Reshaping a nanobody against a DUF5666 domain

The surface this nanobody covers is mostly loops, rich in glycine and asparagine, with an exposed phenylalanine and a few charged side chains. It belongs to a DUF5666 domain-containing protein from Chloroflexota. All structures and changes in binding described here come from computation, not experiment.

Target: MANSEGPVLLSGGKTVAVAGTAEAIVSASRRVKSVVIIAKSGNTNRVYVGGADVNSATNGGLSAGQSVTIESVEWLDLADIYLNVGFNGEGVDFYAVKA

Starting nanobody: EVQLVESGGGLVQPGGSLRLSCTTSTSIFSLLGMGWYRQAPGKQRELVASINTSGVTYYADSMKGRFTISRDNARNTVFLEMNNLTTEDTAVYYCNAKEQTDDPNAKQYWGQGTQVTVSS

Co-folded model of the target and the binder:
């Protein structure tokens, strides 16, 4: 395993192009132990975190600067996490601990 | 009630530029997220650009680098500068406003549209 001693932490950002149409937080499968998802400070509407069918009725969402932590005993795949937004082009930043 | 009036459309040659304006008299303009959409004949309306109340902009991929959205809250106006126009940009362009709330079902408002025609 050539990269077993590489960076433990990864980071990124994701915006959702069209409000109401959920998008995965990443485009490719990524196994992590945990992720902190933070609504961007420039958001004016809530961002909603969930599965592929997430929308404003799914949960209360995150206002700008608010965060949620998702953890697993073994691992979770970032590609299974979806976002929806109240206004086009708003989104999150995230930090994750590699599995 | 929010009423949006677009202007600045017209006929332009390929490679040309146009600047669209969308003006309203509402006292709540600074609380509105603004956007431009377009609809070509036989196609669905599509997002072109948006700008939220904090000034954060978003562009559809095909418009990136050619179009610029901006807003002037003192004049209750949102602009779309369109450069390097091609015949593919021919469409009716609509101004859109959405009230800033945490409810994604918040009211949206649409202008009646302004025609942009790119033809030699």
């Amino acid at each position: 395993m050539a990269n077993s001693e590489g960076p433990v932490l990864l980071s990124g950002g994701k915006t959702v192009a069209v409000a109401g149409t959920a998008e995965a937080i990443v485009s490719a499968s990524r196994r992590v132990k945990s992720v902190v998802i933070i609504a961007k400070s420039g958001n004016t509407n809530r961002v909603y975190v969930g599965g592929a069918d997430v929308n404003s009725a799914t949960n209360g969402g995150l206002s700008a600067g608010q965060s949620v932590t998702i953890e697993s005993v073994e691992w979770l795949d970032l590609a299974d996490i979806y976002l929806n937004v109240g206004f086009n082009g708003e989104g999150v930043d995230f930090y994750a601990v590699k599995a | 009630e929010v009423q949006l009036v677009e202007s600045g459309g017209g006929l332009v040659q390929p490679g040309g530029s146009l600047r669209l304006s969308c003006t309203t008299s509402t006292s709540i303009f600074s609380l509105l997220g603004m956007g431009w959409y377009r609809q070509a004949p036989g196609k669905q309306r599509e997002l072109v650009a948006s700008i939220n109340t904090s000034g954060v902009t978003y562009y559809a991929d095909s418009m990136k680098g050619r179009f610029t959205i901006s807003r002037d809250n003192a004049r209750n106006t949102v602009f779309l500068e369109m450069n390097n126009l091609t015949t593919e940009d021919t469409a009716v362009y609509y101004c859109n406003a959405k009230e800033q709330t945490d409810d994604p079902n918040a009211k949206q408002y649409w202008g009646q549209g302004t025609q942009v025609t790119v033809s030699s």

Residues are numbered sequentially along each chain, not by an antibody scheme. Every mutation is in the nanobody, and the residues it is said to contact are the target's. Each mutant is built on and compared with the incumbent, the best design so far, which stays unless a mutant outranks it.

1. Problem: Y58 in CDR2 rests against target A17 and G89. What does Y58->R do? Solution: The mutant ranks lower, and its placement on the target is uncertain. Arginine alone may not make up for the lost ring.

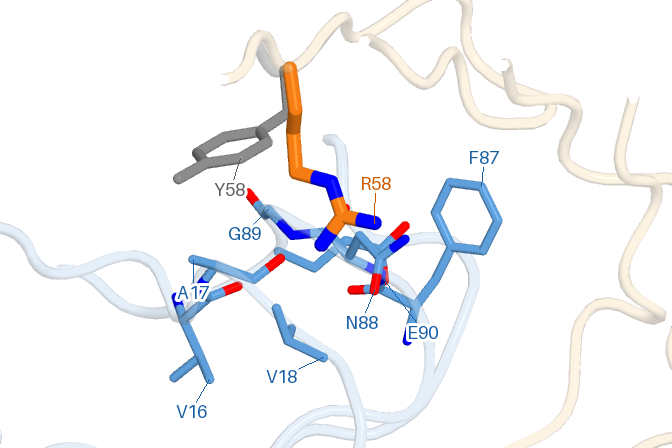
Y58->R overlaid on the earlier pose near target A17, G89 and E90, with the old side chain gray, the new one orange and target residues blue. Throughout, dashed lines are the polar contacts of just the one model drawn; the text follows the consensus of the predictions, so the two can differ.

2. Problem: S50 in CDR2 and K98 in CDR3 both lie against target F87, and K98 hydrogen-bonds to the G86 backbone. What if S50->N and K98->Q accompany Y58->R? Solution: This mutant comes out far ahead in the prediction and becomes the incumbent. The pose shifts, bringing framework Y37 against target A17 and V18. R58 forms a salt bridge with E90 and hydrogen-bonds to the G42 and N88 backbones. N50 bonds to the N88 backbone, while Q98 keeps the G86 bond and engages both backbone and side chain of N88. These polar groups seem well suited to exposed loop backbone, and arginine apparently needs one or both companion mutations.

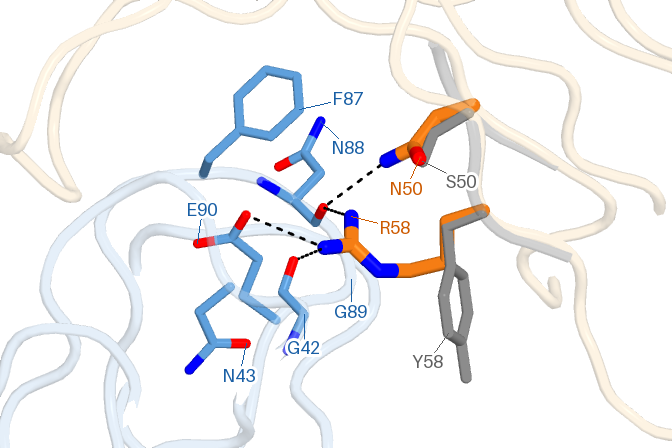
Y58->R and S50->N near target G42, N88 and E90, with the old binder overlaid on the new pose.

3. Problem: R58 pairs with target E90. In CDR3, Q100 hydrogen-bonds to T44 and N45, while P104 nestles among Y48, S56 and N84 to G86. How do R58->S, Q100->V and P104->I fare? Solution: They rank far lower. S58 makes no lasting contact, V100 keeps only packing on F87, and I104 still packs but lacks proline's backbone bond to G20. Any of these losses could contribute.

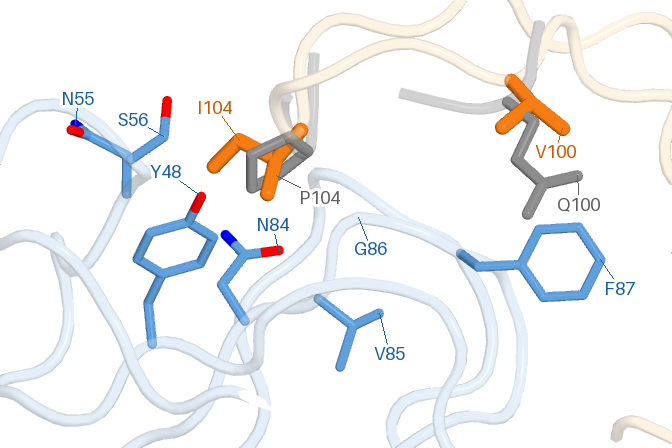
P104->I and Q100->V beside target Y48, N84, V85 and F87.

4. Problem: N50 bonds to the target's N88 backbone, the backbone of CDR3's T101 bonds to N45, and P104 sits against Y48. What follows from N50->K, T101->Y and P104->V? Solution: The prediction puts this mutant far behind. With no reliable pose, contacts cannot explain why.

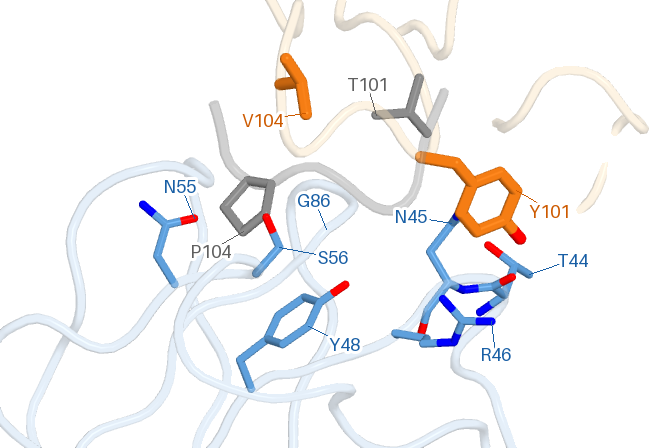
P104->V and T101->Y overlaid on the earlier pose near target N45, R46 and Y48.

5. Problem: N50 and R58 hold the target's N88 backbone, and P104 bonds to G20. What about N50->D, R58->L and P104->V? Solution: The mutant ranks far lower and finds no convincing placement. Aspartate and leucine side chains cannot ordinarily donate hydrogen bonds, which may matter, though the three effects cannot be separated.

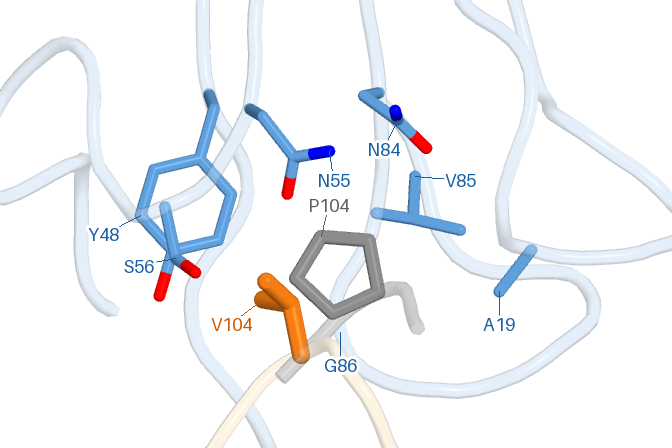
P104->V overlaid on the earlier pose near target Y48, S56 and V85.

6. Problem: Q100 bonds to target T44 and N45 and leans on F87. How does Q100->Y compare? Solution: It ranks higher and becomes the incumbent. Y100 keeps those contacts and adds packing on N45, though the binder's T101 and D102 lose their bonds to that residue. Tyrosine probably suits the spot because it offers a broad ring while still hydrogen-bonding.

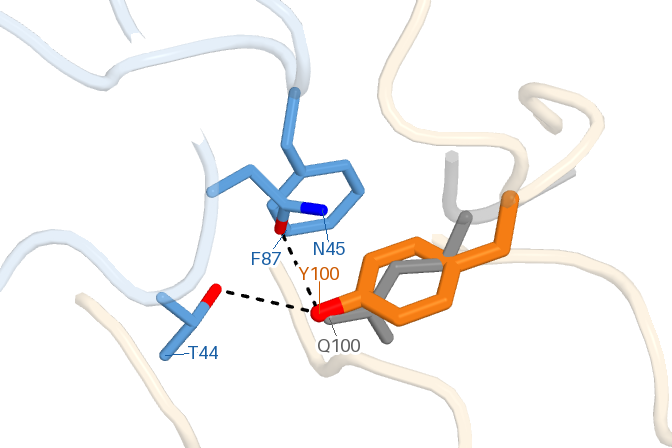
Q100->Y with target T44, N45 and F87.

7. Problem: In CDR3, Q98 and Q108 both bond to target N88, Q108 also touches V18, and Y100 spans T44, N45 and F87. What do Q98->K, Y100->A and Q108->N yield? Solution: The result ranks far lower, with no trustworthy pose. Disturbing the N88 bonds while removing the ring is a plausible cause.

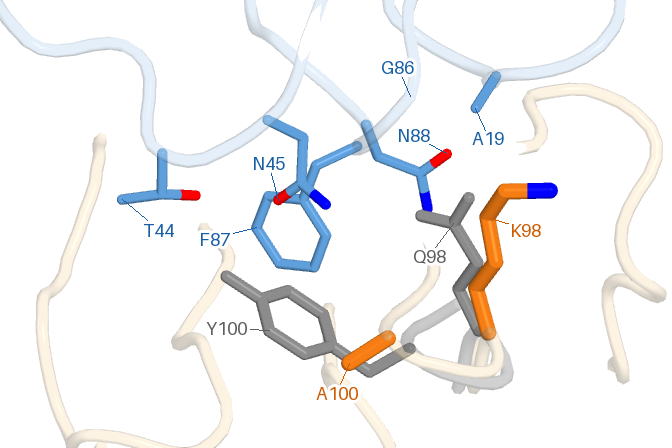
Q98->K and Y100->A near target T44, N45, F87 and N88.

8. Problem: R58 reaches target E90 and the G42 and N88 backbones. What happens with R58->Q? Solution: It comes out behind in the prediction. Q58 makes a hydrogen bond to E90 but loses the salt bridge and backbone bonds, suggesting that arginine's charge and reach count in this pose.

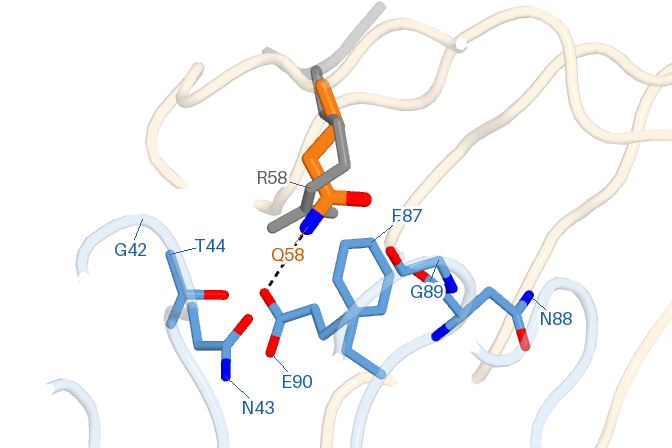
R58->Q near target G42, N88 and E90.

9. Problem: N105 in CDR3 only grazes target G20 and N55. What is the effect of N105->Q? Solution: The ranking is about level, so the incumbent stays. Q105 brushes G20 and N84, apparently too peripheral for its added length to matter.

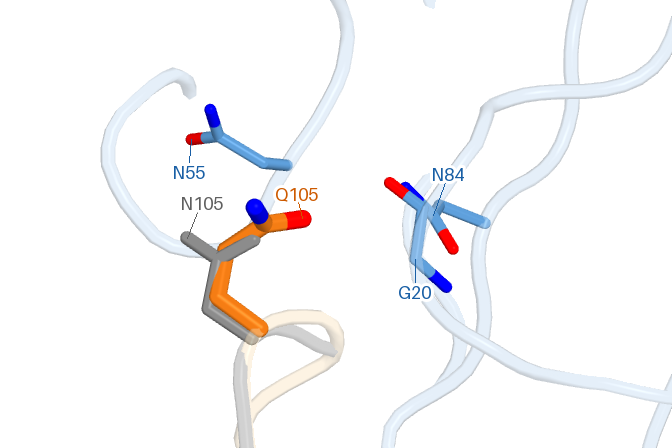
N105->Q near target G20, N55 and N84.

10. Problem: In CDR2, I51 skims target F87 and N52 packs against it. In CDR3, D102 forms a salt bridge with R46 and also contacts N45 and Y48. Where do I51->L, N52->S and D102->E land? Solution: Far behind in the prediction. L51 and S52 contact F87 much as before, but the binder's N50 loses it, and E102 merely brushes Y48 and S56. No single mutation can be blamed.

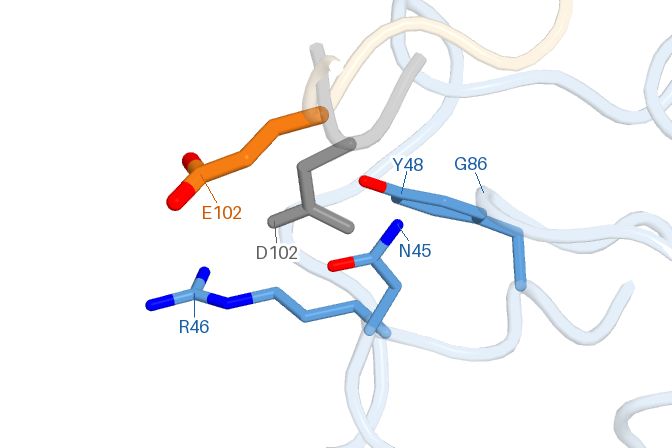
D102->E near target N45, R46 and Y48.

11. Problem: G33 in CDR1 lightly touches target F87, against which N50 and Y100 both pack. What comes of G33->D, N50->K and Y100->L? Solution: The mutant ranks far lower, and its pose is unresolved. Placing new charges beside a nonpolar ring may be costly, as may losing tyrosine's hydrogen bonds.

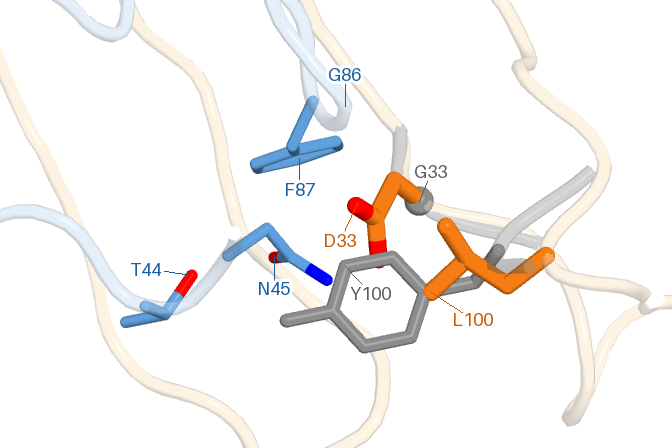
Y100->L and G33->D overlaid on the earlier pose near target T44, N45 and F87.

12. Problem: D103 in CDR3 hydrogen-bonds to target S56. How does D103->G do? Solution: It falls far behind in the prediction. G103 makes only glancing contacts, and the binder's Y100 loses its hold on T44 and N45. Aspartate probably helps set the loop's shape, which flexible glycine would loosen.

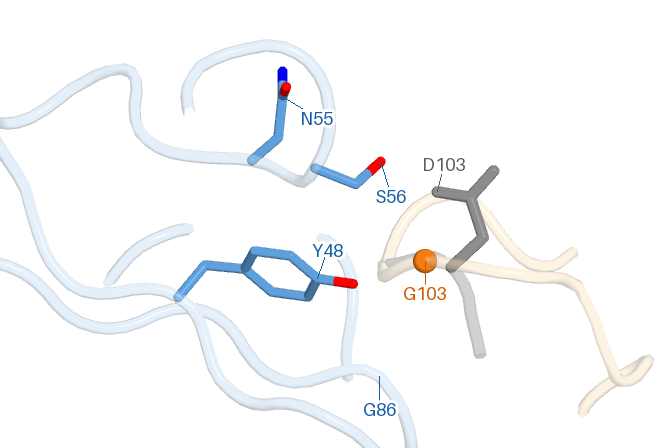
D103->G near target Y48, N55 and S56.

13. Problem: Y100 bonds to target T44 and N45 and packs against N45 and F87. What does Y100->W bring? Solution: A lower rank. W100 keeps the packing but neither hydrogen bond, so ring size alone seems insufficient.

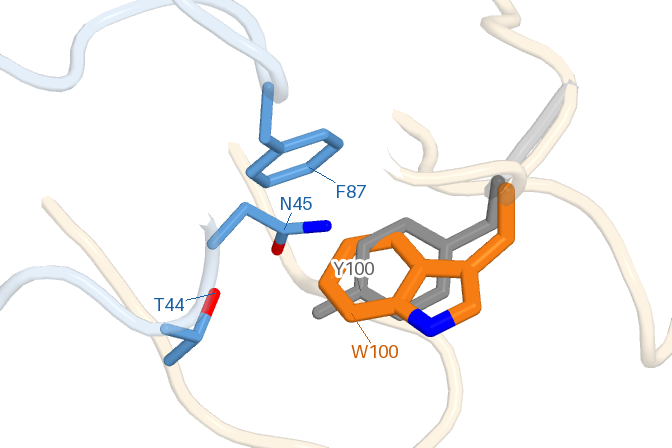
Y100->W with target T44, N45 and F87.

14. Problem: G33 and I51 are in faint contact with target F87, and R58 pairs with E90. How do G33->A, I51->L and R58->E compare? Solution: This mutant ranks far lower, without a dependable pose. Repulsion between E58 and target E90 is a likely contributor, though it is not tested alone.

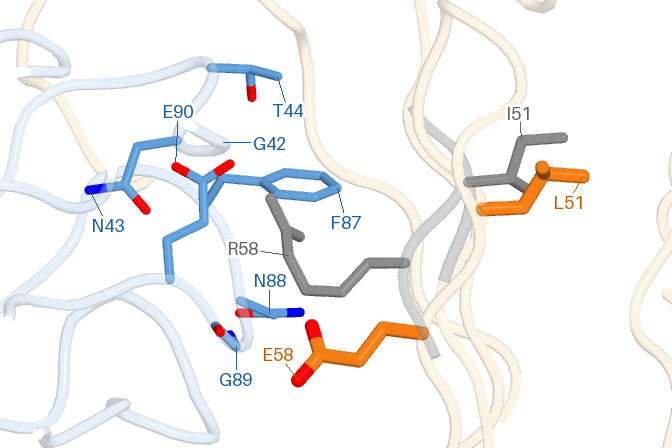
R58->E and I51->L near target F87, N88 and E90.

15. Problem: N50 lies against target F87 and bonds to the N88 backbone. What results from N50->W? Solution: It comes out far behind in the prediction. W50 retains the backbone bond but packs on N88 instead of F87. The binder's R58 loses its salt bridge and Q98 its bond to the N88 side chain, suggesting that the bulky ring displaces its neighbors.

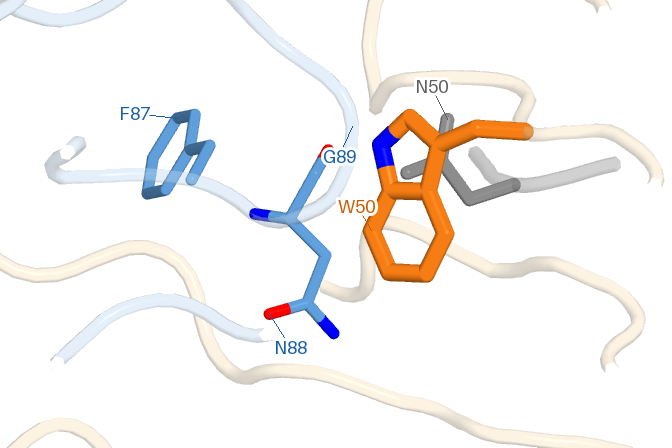
N50->W beside target F87, N88 and G89.

16. Problem: D102 pairs with target R46 and touches N45 and Y48. What does D102->G do? Solution: The rank is essentially unchanged, and the incumbent remains. G102 only skims N45, Y48 and G86. The salt bridge appears dispensable, perhaps because water competes for these charges.

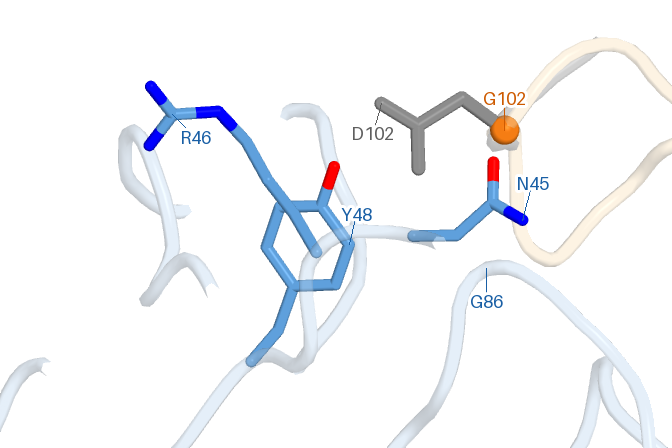
D102->G near target N45, R46 and Y48.

17. Problem: P104 packs against target Y48, S56, N84 and V85, and its backbone bonds to G20. How does P104->N fare? Solution: It ranks far lower. N104 contacts only N55 and S56, while the binder's Y100 and D102 also lose contacts. Proline likely both fills this niche and stiffens CDR3.

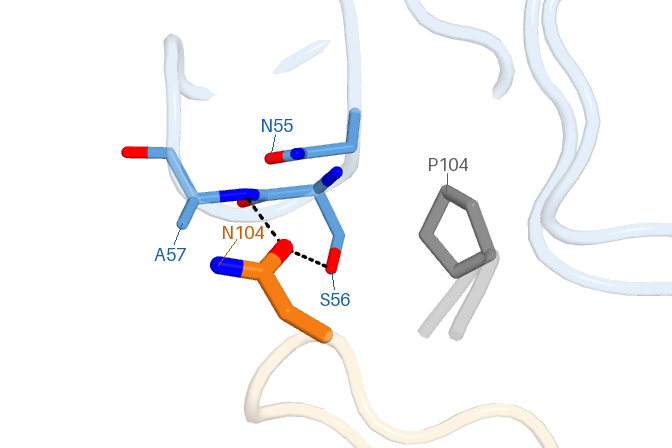
P104->N near target N55, S56 and A57, with the old binder overlaid on the new pose.

18. Problem: N105 is in marginal contact with target G20 and N55. What about N105->D? Solution: The two designs rank about equally, so the incumbent stands. D105 grazes the same residues, and its charge seems to matter little at this edge.

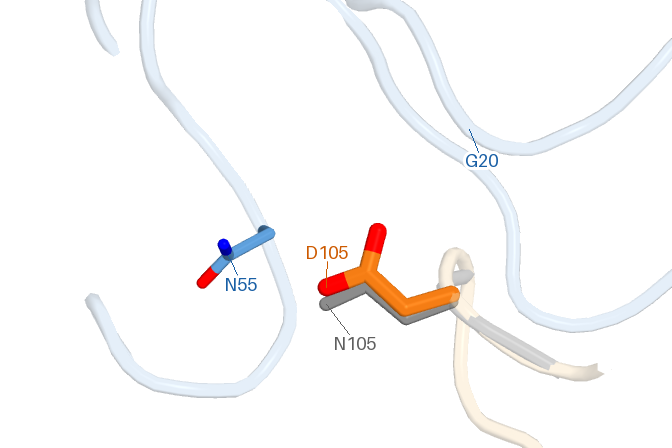
N105->D near target G20 and N55.

The best design is mutant 6, carrying S50->N, Y58->R, K98->Q and Q100->Y. It comes out far ahead of the start in the prediction, with a confidently modelled interface.

Final nanobody: EVQLVESGGGLVQPGGSLRLSCTTSTSIFSLLGMGWYRQAPGKQRELVANINTSGVTRYADSMKGRFTISRDNARNTVFLEMNNLTTEDTAVYYCNAQEYTDDPNAKQYWGQGTQVTVSS

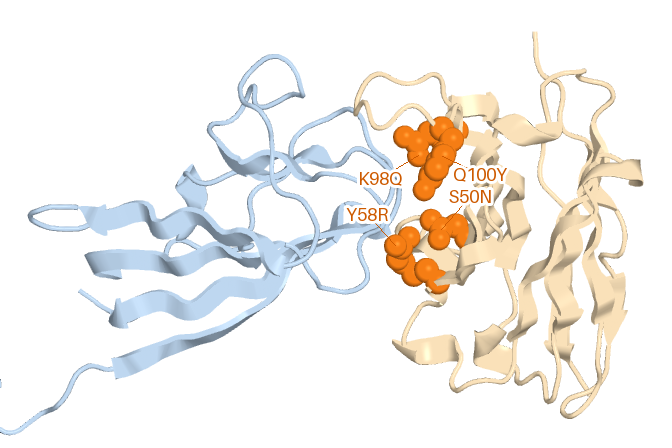
The final complex, with the target pale blue, the binder pale orange and side chains that differ from the start as orange spheres.

The predictions favor a binder that surrounds the target's G86 to E90 segment with hydrogen-bonding groups and packs around F87. Binder N50 and Q98 supply neutral amides there, and R58 adds a long, positive side chain for target E90, although these three improve the ranking only as a tested set. Binder position 100 does best with tyrosine, which combines ring packing with bonds to target T44 and N45. Binder D103 and P104 appear to hold CDR3 against target S56, Y48 and V85.

The predictions disfavor tryptophan at binder positions 50 and 100, glutamine in place of R58, glycine at 103 and asparagine at 104. They tolerate glycine at 102 and glutamine or aspartate at 105, so neither the salt bridge to target R46 nor this outer edge seems to carry the interface.